The surface this nanobody covers is a stretch of beta sheet, edged by loops and bits of helix, where hydrophobic side chains lie among polar and charged ones. It belongs to a bacterial CopZ zinc binding domain-containing protein.

Target sequence: MEKEQVFKTCPMCGKDWRCRESFLDDPELNFNGYQPDFSAIEHGIFYFTHEISVCGSTMALKAETFLPLFQGRKYRENKQLSEECTKKCLNQQDLDRCPAHCMFAFVREVSQIIKDRSHRVN

Starting nanobody: EVQLVESGGRLVRTGGSLRLSCAASGLDFSESRFSWFRQAPGKEREVVADIQTDGGRTMHADFVKGRFTISRDNAKNTVYLQMNSLKPEDTAVYYCARLLDLDHTIDIHWGQGTQVTVSS

Computed backbone of the complex, before any changes:
Amino acid sequence: MEKEQVFKTCPMCGKDWRCRESFLDDPELNFNGYQPDFSAIEHGIFYFTHEISVCGSTMALKAETFLPLFQGRKYRENKQLSEECTKKCLNQQDLDRCPAHCMFAFVREVSQIIKDRSHRVN
Amino acid sequence: EVQLVESGGRLVRTGGSLRLSCAASGLDFSESRFSWFRQAPGKEREVVADIQTDGGRTMHADFVKGRFTISRDNAKNTVYLQMNSLKPEDTAVYYCARLLDLDHTIDIHWGQGTQVTVSS
């Protein structure tokens, strides 16, 4: 059953997550990075760490898998080369909201949704 | 079987330069995307630089902008990281990685890492 469809397998410890929702809800995961692809927003990368004492593996997921989580306003213009750009997208560990009216700004709203979901212990 | 072997890490003084190399085998090098990551003690691995399959598009983290350059030599199946103007905060184990784009996910194949230490 190794070939049964799983959403993600940890490359270090072999743990499987069968679906996106169980992955997003797992408190063992720390969402800690976003690497945009400025030529194709759907090809950006979200980074997660399997943060348990016996693992610590870094895992990469395509941002496109999570983009549908946000259904609010999305801007159309790439502001990367403008003075409005805060350059947050050049810092993988920066997951904060972006105030620019940039086409990449909504990905940071997705990032907040992901962070909120992984912390639903209370 | 994918193998990535990093080399070139050593002790250098602040302001110095190093060039890291990553020899790759067991893969289709020209069709592979590569990155350099680094990990300092007690911290998570972070991307330093990324290079696409054709070598035409690269990305560098803001904390290394203007100082580090990723490159590749498809004839030698080797990825490089040129590191200039080194600072003590650049001290870390540097990992070469091959990123394989799959459905919804990206598999990372890691090298064993090479230690870079920057002294004051």

Nothing here is measured: all structures and effects come from a structure prediction model. Numbering runs sequentially along each chain, not by an antibody scheme. Each candidate adds mutations to the running best, initially the starting nanobody, and is compared with it.

What does R57->N/M59->T/T105->D do? In CDR2, R57 hydrogen-bonds to target S39 and M59 rests on target Q35. In CDR3, T105 hydrogen-bonds to the target's K8 and A60 backbone.

Prediction: This candidate is predicted to bind worse. It has no reliable placement on the target, and the three effects cannot be separated.

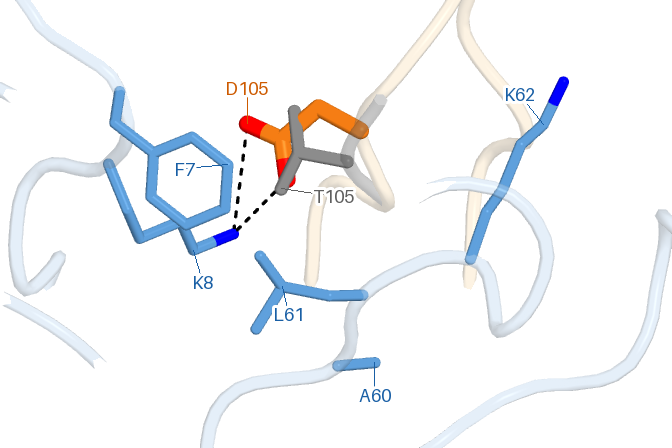
T105->D near target K8 and A60, with the old side chain gray, the new one orange and target residues blue. Each close-up shows one of several predicted models, with close polar atoms joined by dashes; the text goes by what most predictions agree on, which may be fewer bonds.

How does I106->D fare? This CDR3 isoleucine lies against target I45, A60 and K62, while its backbone hydrogen-bonds to target K8 and A60.

Prediction: The mutation is predicted to be strongly deleterious, leaving no convincing complex. Burying a charge on a largely hydrophobic patch is the likely cost.

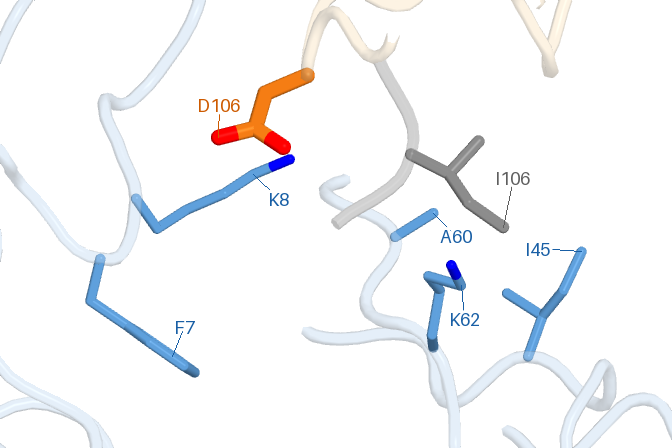
I106->D overlaid on the earlier pose, near target I45, A60 and K62.

What about T105->Q/I106->W? Both side chains grow, one beside target K8 and the other over target I45 and A60.

Prediction: The result is a poorer predicted binder with an uncertain pose. Tryptophan may crowd the paired backbones, though glutamine could also contribute.

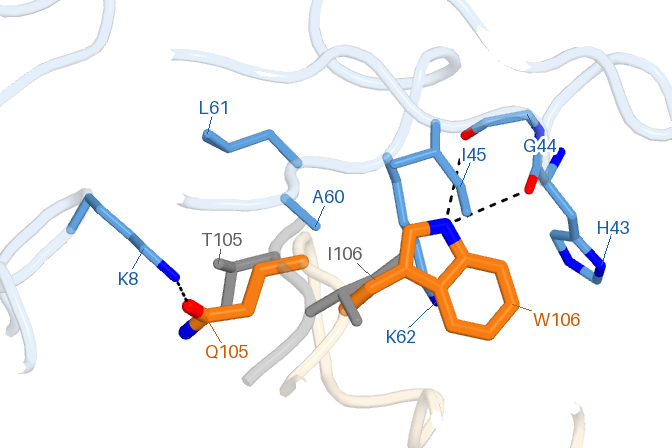
T105->Q/I106->W beside target K8, I45 and A60.

What happens with D101->F? The CDR3 aspartate leans on target K62 and forms a salt bridge with it.

Prediction: The modelled interface improves, and this becomes the running best. F101 contacts target I45 and K62, and nanobody I106 now reaches target L61. Covering the isoleucine and the lysine's hydrocarbon stem appears to be worth more than the charge pair.

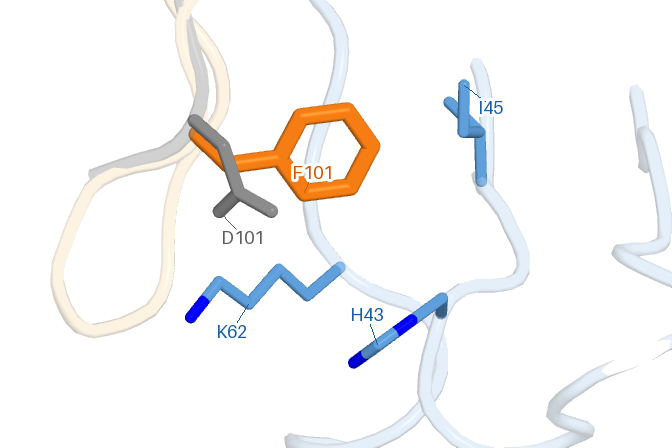
D101->F with target H43, I45 and K62.

Where does F101->D/H104->Q/T105->L lead? F101 covers target I45 and K62, and T105 bonds to target K8 and A60. H104 touches target F7 and T65 and pairs backbones with target K62.

Prediction: Predicted binding is much worse, with no dependable pose. Undoing the phenylalanine's gain probably explains part of the drop.

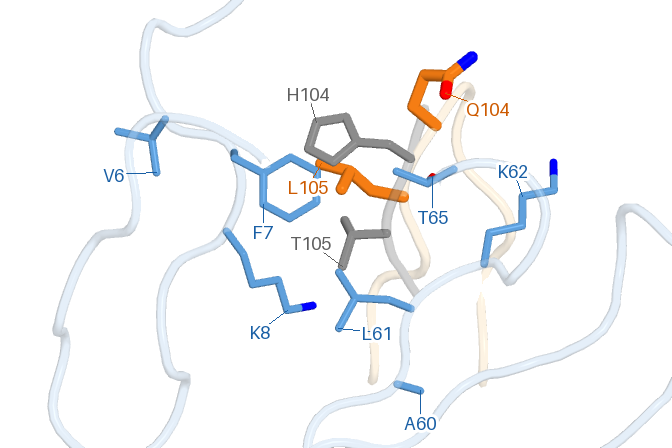
H104->Q/T105->L near target F7, K8 and T65.

How does D50->E/I108->T compare? D50 in CDR2 only grazes target Q35, while I108 in CDR3 sits on target A60.

Prediction: This is a far poorer predicted binder, and it cannot be placed reliably. Threonine may cover the alanine less well, or the longer glutamate may not fit.

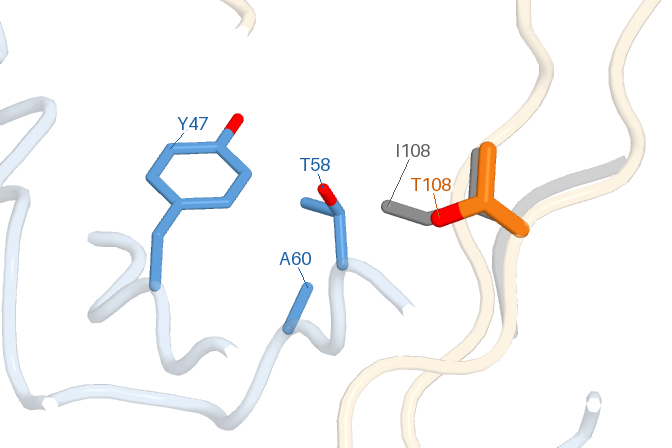
I108->T overlaid on the earlier pose, near target Y47, T58 and A60.

What is the effect of D103->E? This CDR3 aspartate hydrogen-bonds to target K62 through its own backbone.

Prediction: The mutation is predicted to be neutral and is not kept. Glutamate makes the same bond, which presumably depends little on side-chain length.

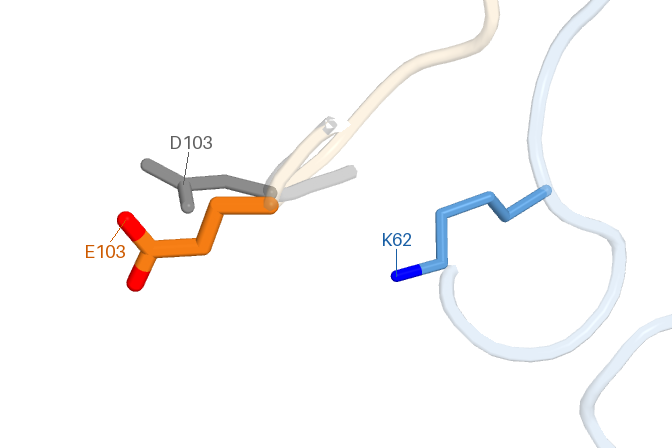
D103->E beside target K62.

What comes of R33->Q/T105->V/I106->L? R33 in CDR1 skims target Q35, D37, H43 and I45. T105 bonds to target K8 and A60, and I106 nestles among target I45, A60, L61 and K62.

Prediction: The modelled interface deteriorates sharply, and no clear pose emerges. Valine lacks threonine's hydroxyl and leucine branches differently from isoleucine, so even these similar-sized replacements may matter, as may losing the arginine.

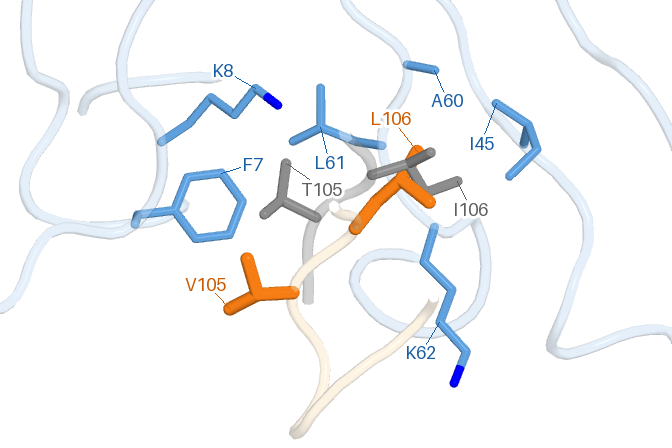
T105->V/I106->L near target K8, I45 and A60.

And R57->K/H104->L/T105->N? In the running best, R57 bonds to target S39 and forms a salt bridge with target D37. H104 engages target F7, K62 and T65, and T105 target K8 and A60.

Prediction: The trio is predicted to bind worse. N105 still bonds to target K8, but K57 and L104 make only glancing contact, so their lost bonds are plausible causes.

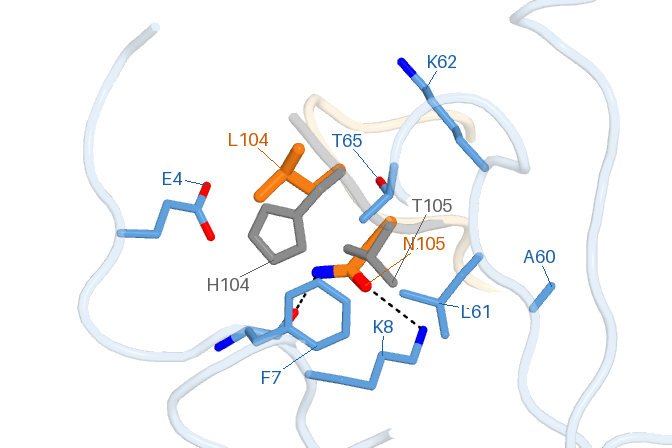
H104->L/T105->N near target K8, K62 and T65.

What does L99->F/T105->D/D107->E do in CDR3? L99 only brushes target I45 and Y47, T105 bonds to target K8 and A60, and D107 hardly reaches that lysine.

Prediction: This better predicted binder becomes the running best. F99 presses against target I45 and Y47, D105 forms a salt bridge with target K8, and E107 has no lasting contact. Elsewhere, nanobody S35 and D50 gain hydrogen bonds to target Q35. Fuller packing and the charge pair probably help, though neither is tested alone. T105->D also appears in the first candidate, a reminder that a group's outcome is no verdict on each member.

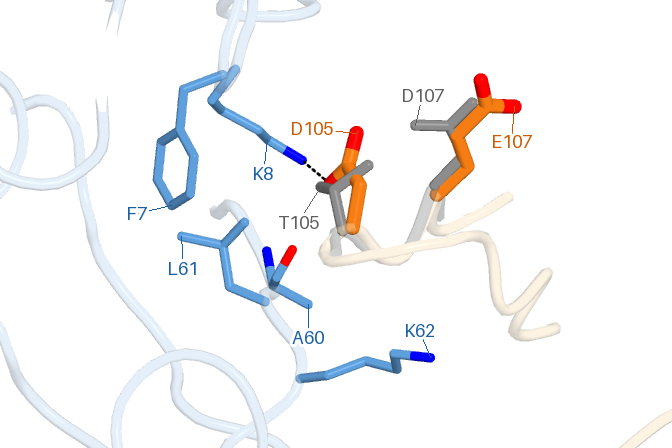
T105->D/D107->E near target K8 and L61.

How does L102->T/D105->T turn out? The backbone of L102 bonds to target K62, and D105 pairs with target K8.

Prediction: Together they are predicted to be strongly deleterious. T102 keeps its backbone bond, but T105 offers the lysine only a hydrogen bond, and nanobody H104 loses its backbone pairing with target K62 and its packing against target T65. The salt bridge may help seat this stretch of CDR3, although position 102 could matter too.

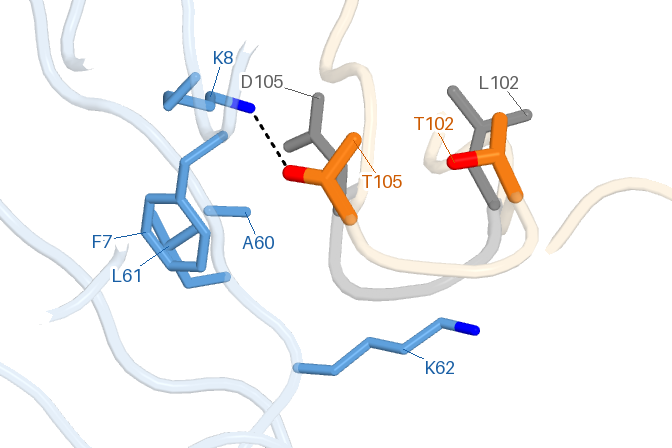
L102->T/D105->T beside target K8 and K62.

What follows from F99->W? The phenylalanine lies across target I45 and Y47.

Prediction: The tryptophan version is predicted to bind much worse and finds no trustworthy pose. The space seems to suit phenylalanine, with leucine falling short and tryptophan too bulky.

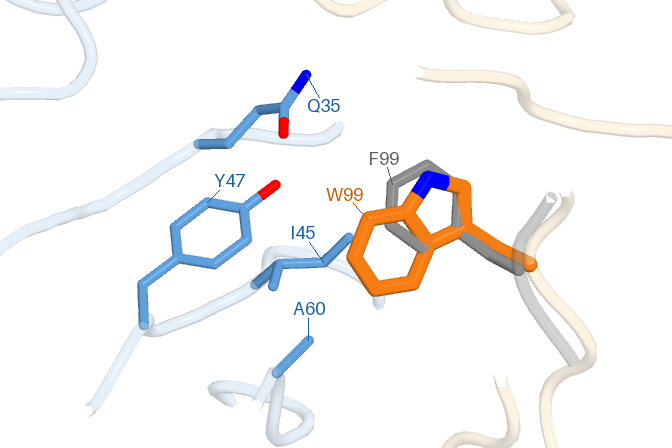
F99->W near target I45 and Y47.

What about S35->T/D103->G? Nanobody S35, in CDR1, hydrogen-bonds to target Q35, and the D103 backbone to target K62.

Prediction: The pair is predicted to be beneficial and joins the running best. T35 keeps its bond, while G103 and nanobody L102 no longer bond to target K62. The contacts do not explain the gain, though threonine's extra methyl or glycine's flexibility might.

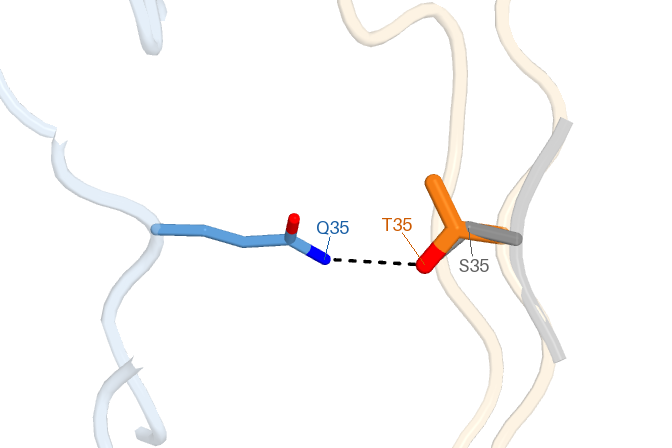
Nanobody S35->T beside target Q35.

How does T35->V/D50->G/F99->L fare? T35 and D50 both hydrogen-bond to target Q35, and F99 covers target I45 and Y47.

Prediction: The modelled interface deteriorates greatly. All three replacements make only faint contact, and a new salt bridge from nanobody R33 to target D37 apparently cannot offset the lost bonds and packing.

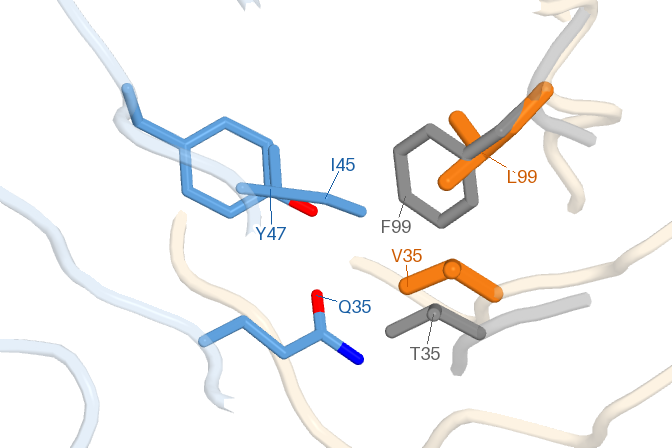
T35->V/F99->L near target Q35, I45 and Y47.

What happens with T35->L/M59->D? T35 bonds to target Q35, while M59 now lies against target P36, F38 and L90.

Prediction: A much poorer predicted binder results. L35 cannot make the side-chain hydrogen bond, D59 has no steady partner, and nanobody R33, Q52 and F101 lose contacts too. Each replacement probably has the opposite polarity to what its surroundings favor.

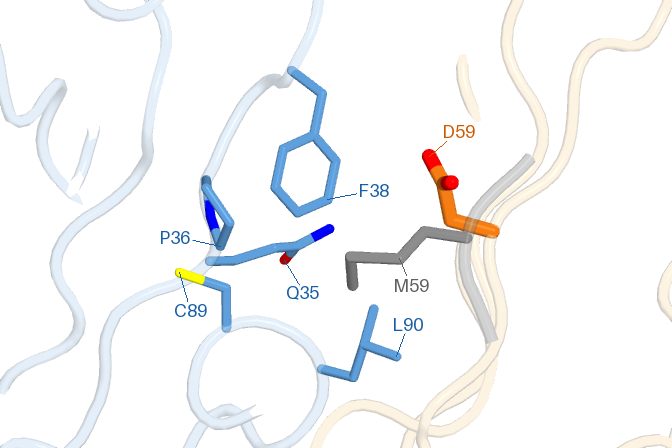
M59->D near target P36, F38 and L90.

What does R33->W do? The arginine now hydrogen-bonds to the target backbone at P36 and H43.

Prediction: Predicted binding is far worse, with no well-defined complex. A rigid indole probably cannot match arginine's reach and multiple hydrogen-bond donors.

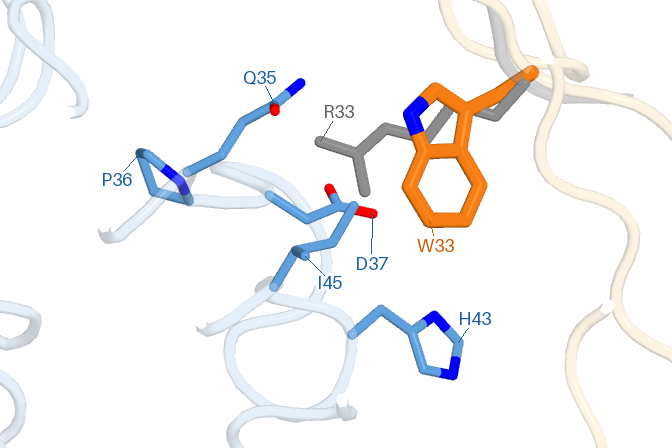
R33->W overlaid on the earlier pose, near target P36 and H43.

Where does T35->N/D105->G/I106->F lead? T35 bonds to target Q35, D105 pairs with target K8, and I106 fills the patch around target I45 and A60.

Prediction: The combination is predicted to be highly deleterious, and its placement is uncertain. Removing the salt bridge and forcing a ring into the isoleucine's space are both plausible causes.

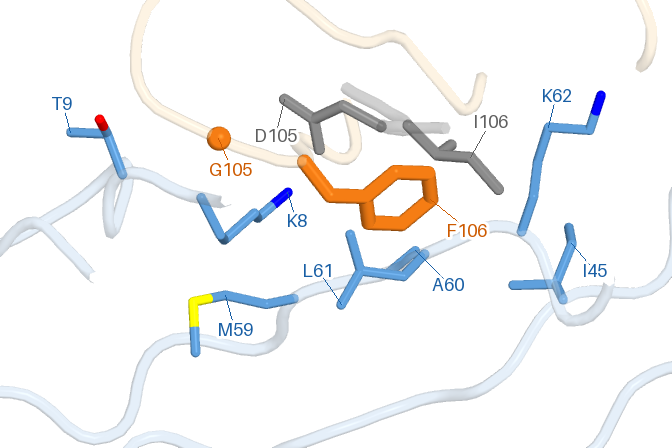
D105->G/I106->F overlaid on the earlier pose, near target K8, I45 and A60.

The overall best carries S35->T/L99->F/D101->F/D103->G/T105->D/D107->E. It is predicted to bind far better than the start, with a confidently modelled interface.

Final nanobody: EVQLVESGGRLVRTGGSLRLSCAASGLDFSESRFTWFRQAPGKEREVVADIQTDGGRTMHADFVKGRFTISRDNAKNTVYLQMNSLKPEDTAVYYCARFLFLGHDIEIHWGQGTQVTVSS

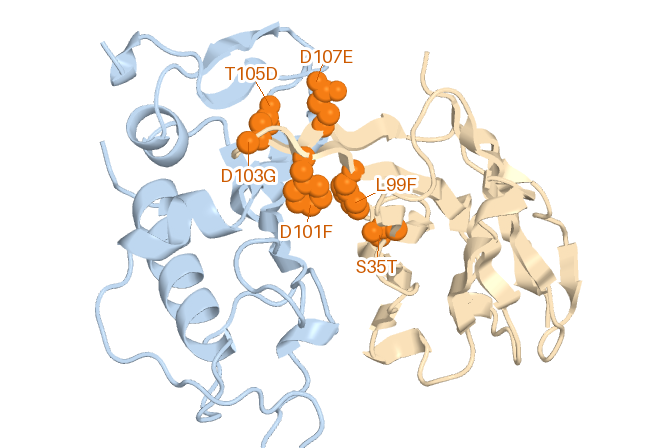
The final complex, with the target pale blue, the nanobody pale orange and side chains that differ from the start as orange spheres.

Against this target, the predictions favor a CDR3 that covers the sheet around target I45, Y47 and A60 with well-fitted hydrophobic side chains: phenylalanine at 99 and 101, and isoleucine at 106 and 108. Nanobody H104 and I106 pair with the target backbone, and aspartate at 105 meets target K8. Of the retained mutations, only D101->F is shown to help on its own.

Around that core, they favor hydrogen-bonding partners for target Q35 in nanobody T35 and D50, arginines at 33 and 57 to reach the target's loop, and methionine at 59 against target P36, F38 and L90. They disfavor aspartate at 106 and tryptophan at 33 or 99. Combined mutations also suggest avoiding large rings at 106, an acid at 59, and hydrophobic replacements at 35, 104 or 105.